# Nanobody variants against a Prevotella DUF3575 protein

The target is a DUF3575 domain-containing protein from Prevotella. The nanobody is modelled against a site of strands and loops that is rich in acidic side chains and also presents lysine and tyrosine.

Target sequence: MNFIIKQLLNCMRRSICVGLLLLSSLTVFSQRVALKTNALYWAAASPNLGLELRVNRHITFDLDATFHRLKWKDKLDTRAEILTPEVRYWFSARPQARHYLGIMGLATNYNICLDHERHIGDAFGAGLTYGYSFPLSRHWSLEASIGAGYGYRREKKYDTQTETEPERPNYNKWQFLPMKAGLSFIYIIK

Starting nanobody: EVQLVESGGGLVKPGGSLRLSCAASGFTISYYKMAWFRQAPGKEREFVSAIYDDGAIRYADSVKGRFTISRDNAKNSLYLQMNSLRAEDTAVYYCAARLTGRGRGGGQGAYQYWGQGTLVTVSS

Backbone model:
């Protein structure tokens, strides 16, 4: 079902403590670290936070967590938890400036009810990203990004007014996934 | 003209079996979510089973493992094989059809086409 995603979510709460320890370790190793949030996702009721680490002169690793919750009248009730790791190659002489091209993964669990048809499931995918970073100051940048790929979703599908939730997933599909659309504010710690 | 015509109901002893049929005309069932509902005397109509246009199947908990829904697109017909029948399965069984997708709502009211019903009586 979504057990793996729930375990990841529990790990994320404990990860606040581990993240503070990791941040301490990164300062010892003098690595460039950035905190990020995608403003477009906030506008879509999707609070999010990301961490981006310099691996070398051209490569960064990014990990974003997004928590979506939107309920609108009786016809729309959506919830999703999304984890997106990404490896980025920056074409400029230093990372986190101008163009990048990346490979991202996506893991999500969701519970989406549209017009009384509920979809509860998990999806996993991988894709390509492209973005551009606009340095605004020594510590701040604005990043525009887009990405798409392919994934697999497996879900329980049922009508909430006449049917009951299935015990097992009753629908699955490989499909094209729009994976990222972003306008992100970046704070570079160092 | 759209029609759903149920057949195959009757009197059967507990533990017996019946096979209900629903012949559809005026539309192609493969594009529709097809369902069986039933209504016992003095009770509200309740969901029994459905088969989606993409082949996903749902059963009510009370009939799971005993009833099997199927369809034959060539004959444009929906079937319900009912095994291990119990007295509480006594009801009028209805065939229903709805389109799936955008803006169509949920529940019994979303079903656009209904048959006349066929009576199933389970009695010793």
């Amino acid at each position: 079902m979504n057990f793996i995603i729930k375990q990841l979510l529990n790990c994320m709460r404990r990860s606040i403590c581990v993240g503070l320890l990791l941040l301490s370790s990164l300062t010892v190793f003098s690595q460039r670290v950035a905190l990020k949030t995608n403003a477009l996702y906030w506008a879509a009721a999707s609070p999010n936070l990301g961490l981006e680490l310099r691996v070398n002169r051209h490569i960064t690793f990014d990990l974003d967590a997004t928590f979506h919750r939107l309920k609108w009248k009786d016809k729309l009730d959506t919830r999703a938890e999304i984890l997106t790791p990404e490896v980025r190659y920056w074409f400029s002489a230093r990372p986190q400036a101008r163009h990048y091209l990346g490979i991202m993964g996506l893991a999500t669990n969701y519970n989406i009810c549209l017009d009384h048809e509920r979809h509860i499931g998990d999806a996993f995918g991988a894709g390509l990203t492209y973005g551009y970073s606009f340095p605004l100051s020594r510590h701040w940048s604005l990043e525009a990004s887009i990405g798409a790929g392919y994934g697999y979703r497996r879900e329980k599908k049922y009508d909430t007014q006449t049917e009951t939730e299935p015990e097992r997933p009753n629908y699955n599909k490989w499909q094209f996934l729009p994976m990222k659309a972003g306008l992100s504010f970046i704070y570079i710690i160092k | 003209e759209v029609q759903l015509v149920e057949s195959g109901g009757g009197l059967v002893k507990p533990g017996g079996s019946l096979r209900l049929s629903c012949a559809a005309s005026g539309f192609t069932i493969s594009y529709y979510k097809m369902a069986w509902f039933r209504q016992a005397p003095g009770k509200e109509r309740e969901f029994v089973s459905a088969i989606y246009d993409d082949g996903a199947i749902r059963y009510a908990d009370s009939v799971k493992g005993r009833f099997t829904i199927s369809r034959d697109n060539a004959k444009n017909s929906l079937y319900l094989q009912m095994n291990s029948l119990r007295a509480e399965d006594t009801a009028v069984y209805y065939c229903a059809a709805r389109l799936t997708g955008r803006g169509r709502g949920g529940g019994q009211g979303a079903y656009q086409y209904w048959g006349q019903g066929t009576l199933v009586t389970v009695s010793s």

Nothing here is measured in the lab; structures and outcomes alike are computed. Numbering runs sequentially along each chain, with no antibody scheme.

In the starting model, the binder's Lys33, Asp54 and Lys64 form salt bridges with the target's Glu163, Lys157 and Glu167, respectively. Framework residues Phe37 and Phe47 rest against target Thr162, while CDR3 hydrogen-bonds through its backbone. Each trial mutates the best design so far, the parent sequence, and is compared with it.

## Trial 1: glutamine in place of Ala56

With glutamine in place of Ala56, binding is expected to fall. This CDR2 alanine only grazes target Lys157 and Asn170. A longer side chain may crowd them, but the variant cannot be placed reliably enough to tell.

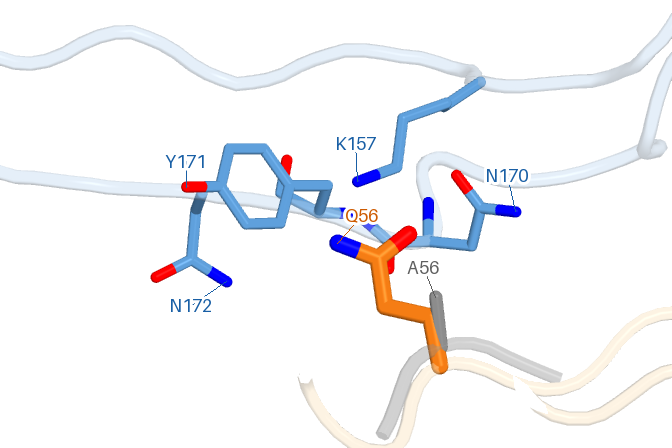
Glutamine (orange) in place of Ala56 (gray), overlaid on the parent's pose near target Lys157, Asn170 and Tyr171 (blue). Each close-up shows one of several predicted models, with close polar atoms joined by dashes; some don't hold up in repeat predictions, and the text doesn't count them.

## Trial 2: proline in place of Gly107

With proline in place of Gly107, predicted binding is weaker than the parent's. The backbone of this CDR3 glycine hydrogen-bonds to target Asp159 and Gln161. Proline lacks an amide hydrogen and restricts the backbone, so it could disrupt that arrangement, though the variant's pose is uncertain.

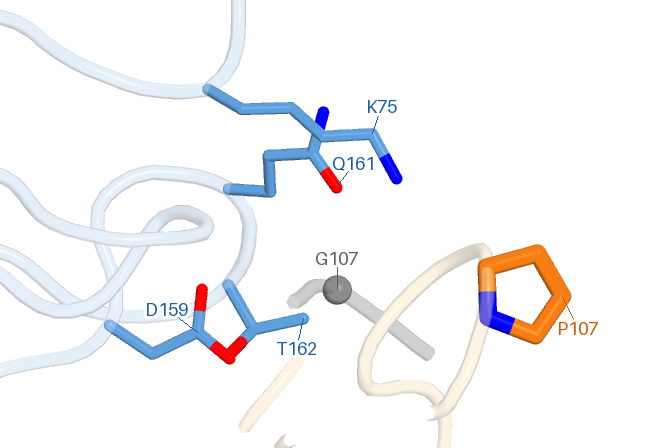
Proline in place of Gly107, overlaid on the parent's pose near target Asp159, Gln161 and Thr162.

## Trial 3: tryptophan in place of Tyr52, alanine in place of Arg102

This variant is predicted to bind far better and becomes the parent sequence. In CDR2, Tyr52 lies against target Lys157 and hydrogen-bonds to Glu163; tryptophan gives up that bond but covers both Lys157 and Tyr158. In CDR3, Arg102 has no lasting contact, while alanine brushes target Asp115. Binder Arg98 also gains a salt bridge to target Asp159. The broader ring plausibly packs better, but neither mutation is tested alone.

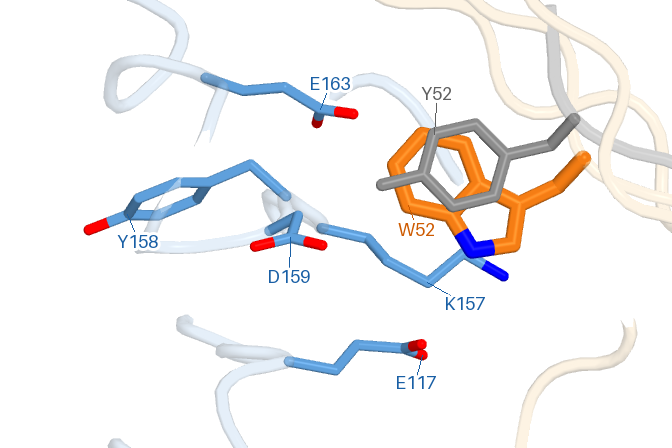
Tryptophan in place of Tyr52, with target Glu117, Lys157, Tyr158 and Glu163.

## Trial 4: tyrosines in place of Asp54 and Gly101

Computed affinity drops sharply with these tyrosines. Asp54, in CDR2, pairs with target Lys157 and leans on Tyr171, whereas Gly101, in CDR3, only skims target Asp115. Losing the charge pair is a likely cost, but with no dependable pose and both positions changed, the cause stays open.

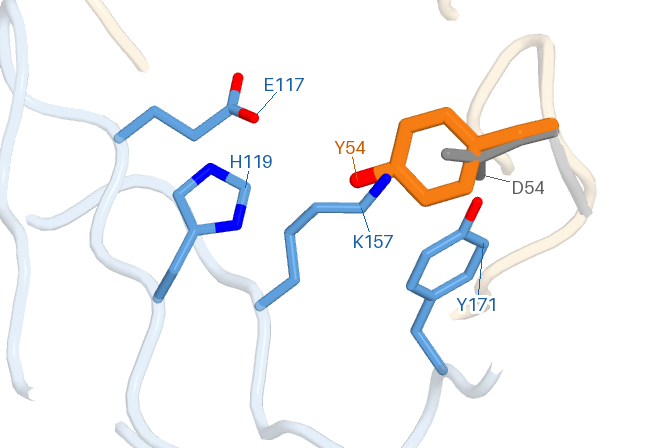
Tyrosine in place of Asp54, overlaid on the parent's pose near target Lys157 and Tyr171.

## Trial 5: arginine in place of Gly105

Arginine in place of Gly105 is expected to lower affinity greatly. The CDR3 glycine makes only glancing contact with target Asp115 and His116, and the variant has no clear pose, so contacts do not explain the loss. Perhaps the loop needs glycine's backbone freedom.

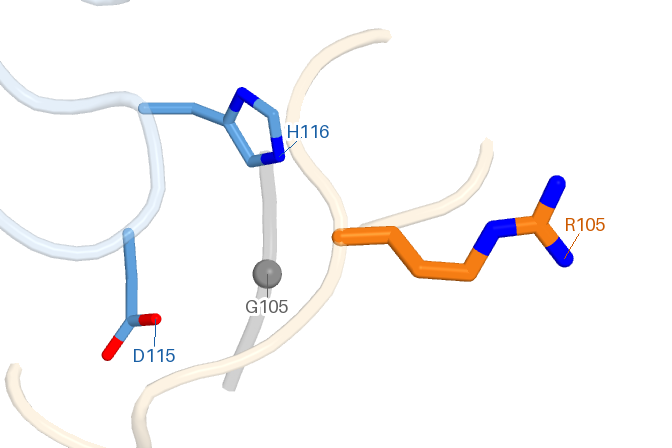
Arginine in place of Gly105, with target Asp115 and His116.

## Trial 6: alanine in place of Gly107

For alanine in place of Gly107, the model expects binding to fall steeply. Glycine's backbone bonds to target Asp159 and Gln161 give way to an uncertain pose. Since alanine keeps the amide hydrogen and adds only a methyl group, tight space or a glycine-specific conformation seems the likelier constraint.

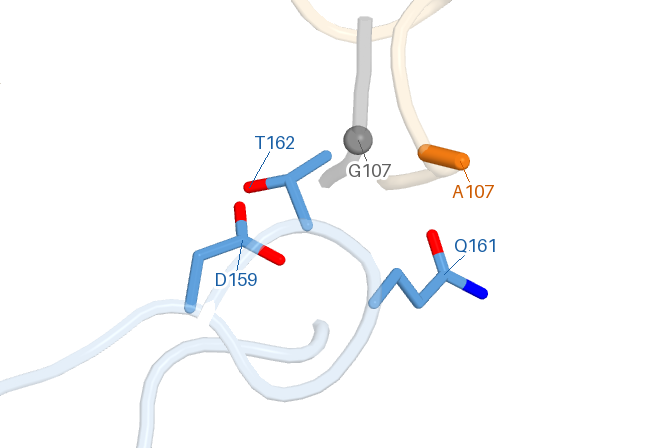
Alanine in place of Gly107, with target Asp159, Gln161 and Thr162.

## Trial 7: threonine in place of Ile57, arginine in place of Gly107

Predicted binding for this pair is far weaker than the parent's. Both original residues bond through their backbones, Ile57 in CDR2 to target Asn170 and Gly107 to target Asp159 and Gln161. The variant docks unconvincingly. Losing Gly107 could be enough, so we learn little about threonine.

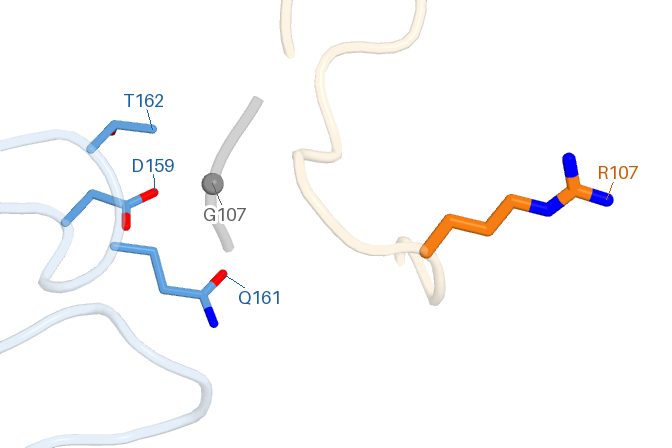
Arginine in place of Gly107, overlaid on the parent's pose near target Asp159, Gln161 and Thr162.

## Trial 8: isoleucine in place of Asp54

The isoleucine variant is predicted to bind far worse. Its pose is unresolved, but although isoleucine might still lie against target Tyr171, it cannot replace the salt bridge to Lys157. This single mutation suggests that the carboxylate matters, though branching may also hurt.

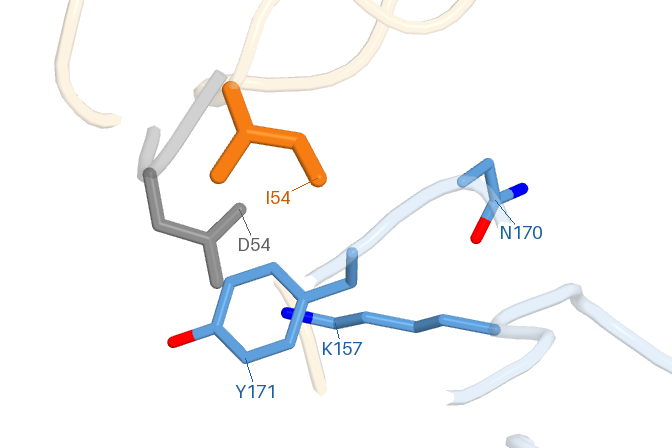
Isoleucine in place of Asp54, with target Lys157, Asn170 and Tyr171.

## Trial 9: asparagine in place of Gly101, tyrosine in place of Gly103

Computed affinity goes down with these CDR3 mutations. Asn101 loses glycine's faint contact with target Asp115, and Tyr103 packs against that aspartate where Gly103 makes a backbone hydrogen bond. Binder Lys64 gains a salt bridge to target Glu167, but binder Arg98 loses its bridge to Asp159, suggesting an unfavorable shift across the interface.

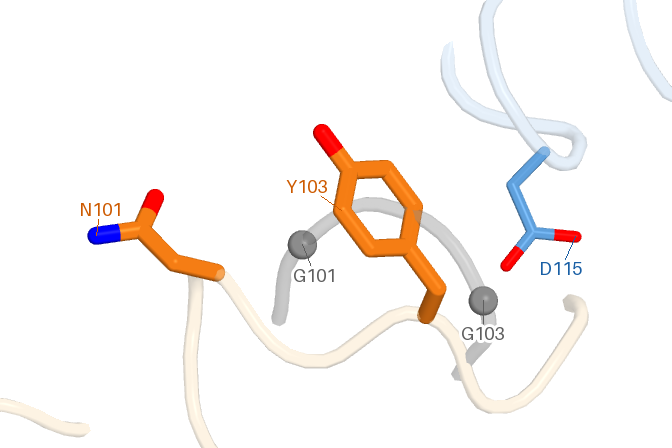
Asparagine in place of Gly101 and tyrosine in place of Gly103, with target Asp115.

## Trial 10: serine in place of Ala56, arginine in place of Gly107

Together these mutations are expected to reduce affinity severely. In the parent sequence, Ala56 sits against target Tyr171 and Gly107 bonds to target Asp159 and Gln161. No trustworthy pose emerges for the variant. Replacing Gly107 is again the suspect, with serine's share unknown.

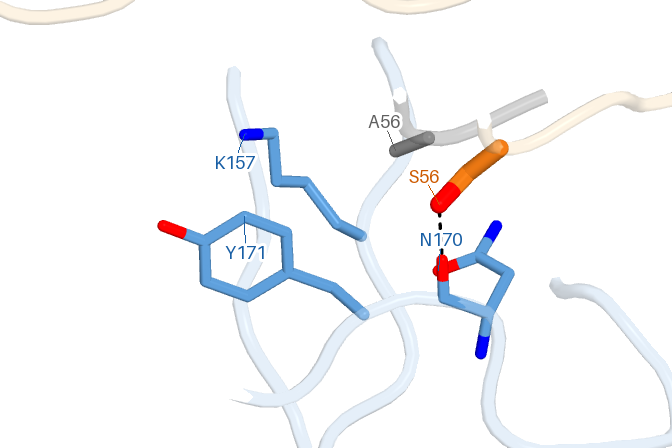
Serine in place of Ala56, with target Lys157, Asn170 and Tyr171.

## Trial 11: histidine in place of Gly101, tyrosine in place of Gly103

For this pair, the model expects binding to decline. His101 finds no steady partner, and Tyr103 again trades a backbone bond to target Asp115 for packing. As in trial 9, the binder gains the Lys64 salt bridge and loses that of Arg98. The shared tyrosine may be responsible, but both variants also remove Gly101.

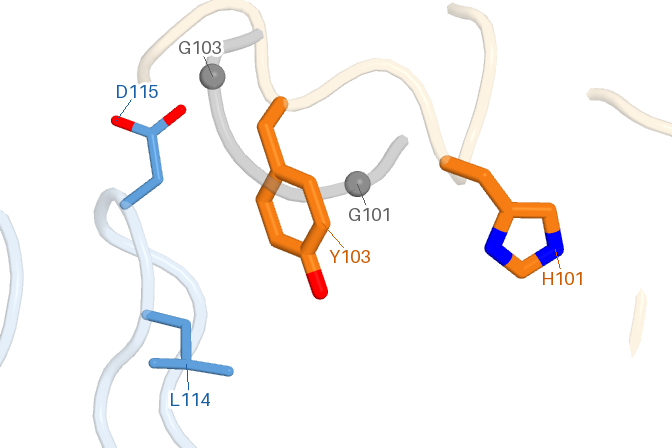
Histidine in place of Gly101 and tyrosine in place of Gly103, with target Leu114 and Asp115.

## Trial 12: asparagine in place of Arg58

With asparagine in place of Arg58, predicted binding is stronger, and the mutation joins the parent sequence. This CDR2 arginine lies along target Glu163 and Pro166, hydrogen-bonding to Thr164 and the Glu165 backbone. Asparagine keeps the Pro166 contact and the bond to the Thr164 backbone, and now hydrogen-bonds to Glu163. Binder Ala56 also settles against target Lys157 and Asn170, so the shorter side chain may let CDR2 sit closer.

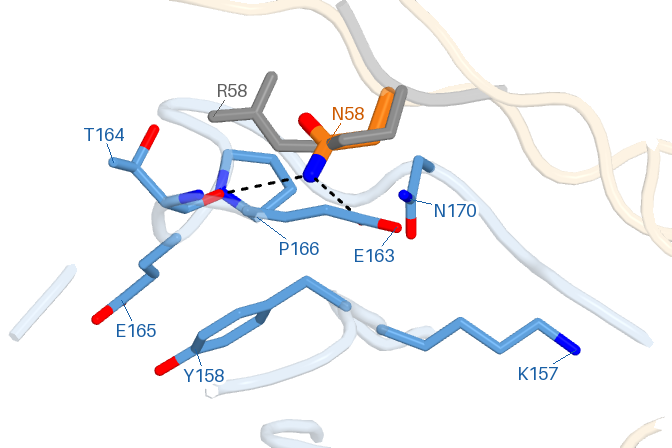
Asparagine in place of Arg58, with target Glu163, Thr164, Glu165 and Pro166.

## Trial 13: alanine in place of Asp54, serine in place of Ala56

This variant is predicted to bind worse and is set aside. Ala54 has no salt bridge to target Lys157 and scarcely reaches Tyr171. Ser56 adds a hydrogen bond to the target's Asn170 backbone but gives up alanine's packing against Lys157 and Tyr171. The new bond apparently cannot cover the combined losses.

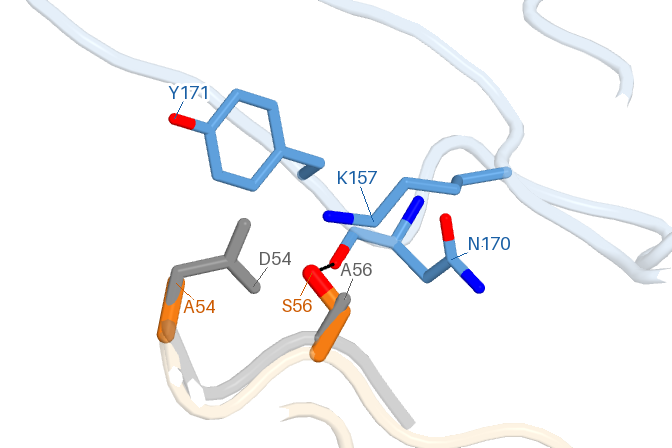
Alanine in place of Asp54 and serine in place of Ala56, with target Lys157, Asn170 and Tyr171.

## Trial 14: tyrosine in place of Arg104, glutamate in place of Gln108

Computed affinity stays about level with these CDR3 mutations, and the parent sequence is retained. Tyr104 keeps arginine's backbone bond to target Asp115, and Glu108, like glutamine, just brushes target Thr162. Neither side chain appears to contribute much.

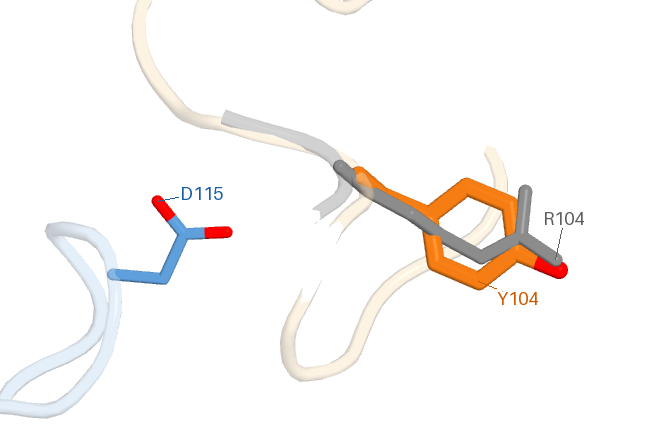
Tyrosine in place of Arg104, with target Asp115.

## Trial 15: asparagine in place of Lys33, glutamine in place of Asn58

These mutations are expected to weaken binding greatly. Both original residues engage target Glu163, Lys33 from CDR1 by a salt bridge and Asn58 by a hydrogen bond. Removing the charge and lengthening the amide could each disturb that grip, but the pose is uncertain and their effects cannot be separated.

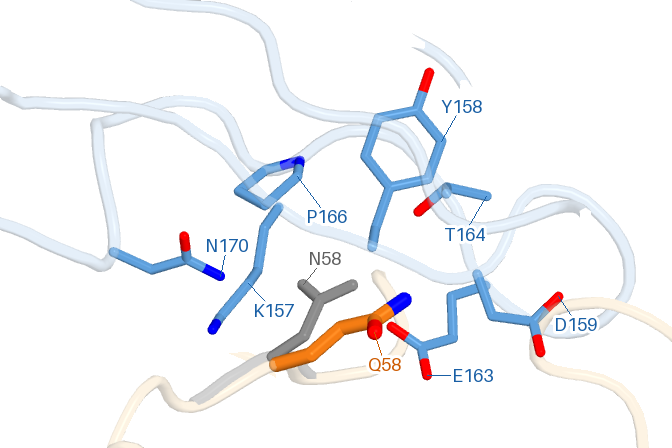
Glutamine in place of Asn58, overlaid on the parent's pose near target Glu163, Thr164 and Pro166.

## The final design and what the predictions favor

The best design carries tryptophan in place of Tyr52, asparagine in place of Arg58 and alanine in place of Arg102. It is predicted to bind far better than the start, with moderate confidence in the modelled interface.

Final nanobody: EVQLVESGGGLVKPGGSLRLSCAASGFTISYYKMAWFRQAPGKEREFVSAIWDDGAINYADSVKGRFTISRDNAKNSLYLQMNSLRAEDTAVYYCAARLTGAGRGGGQGAYQYWGQGTLVTVSS

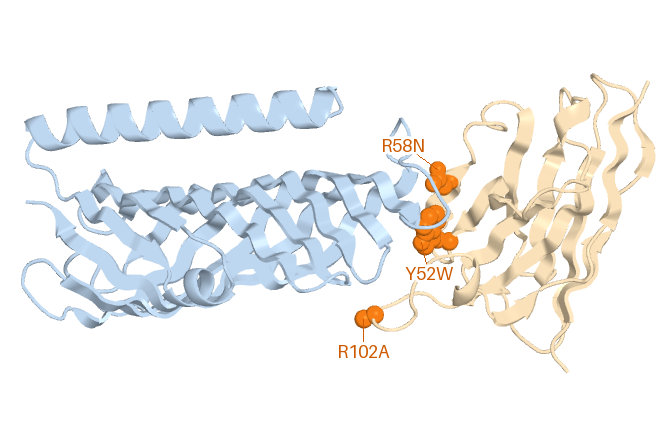
The final complex, with the target pale blue, the binder pale orange, and binder Trp52, Asn58 and Ala102 as orange spheres.

The predictions favor a close-fitting CDR2: a broad aromatic at 52 against target Lys157 and Tyr158, aspartate at 54 paired with Lys157, a small alanine at 56, and a short amide at 58 beside target Glu163 and Thr164. In the final model, binder Trp52 also hydrogen-bonds to target Glu117, and the Ile57 backbone to target Asn170. The evidence for Trp52 remains shared with Ala102.

Around this core, the binder's Lys33 and Arg98 offer positive charge to target Glu163 and Asp159, and its Phe47 covers target Thr162 and Glu163. CDR3 otherwise meets target Asp115, Asp159 and Gln161 through its backbone, favoring glycine at 105 and 107, while 104 and 108 tolerate the changes tried. The predictions argue against replacing those glycines, removing the charge at 54, putting a long side chain at 56, adding bulk at 101 and 103 together, or changing Lys33 and Asn58 together.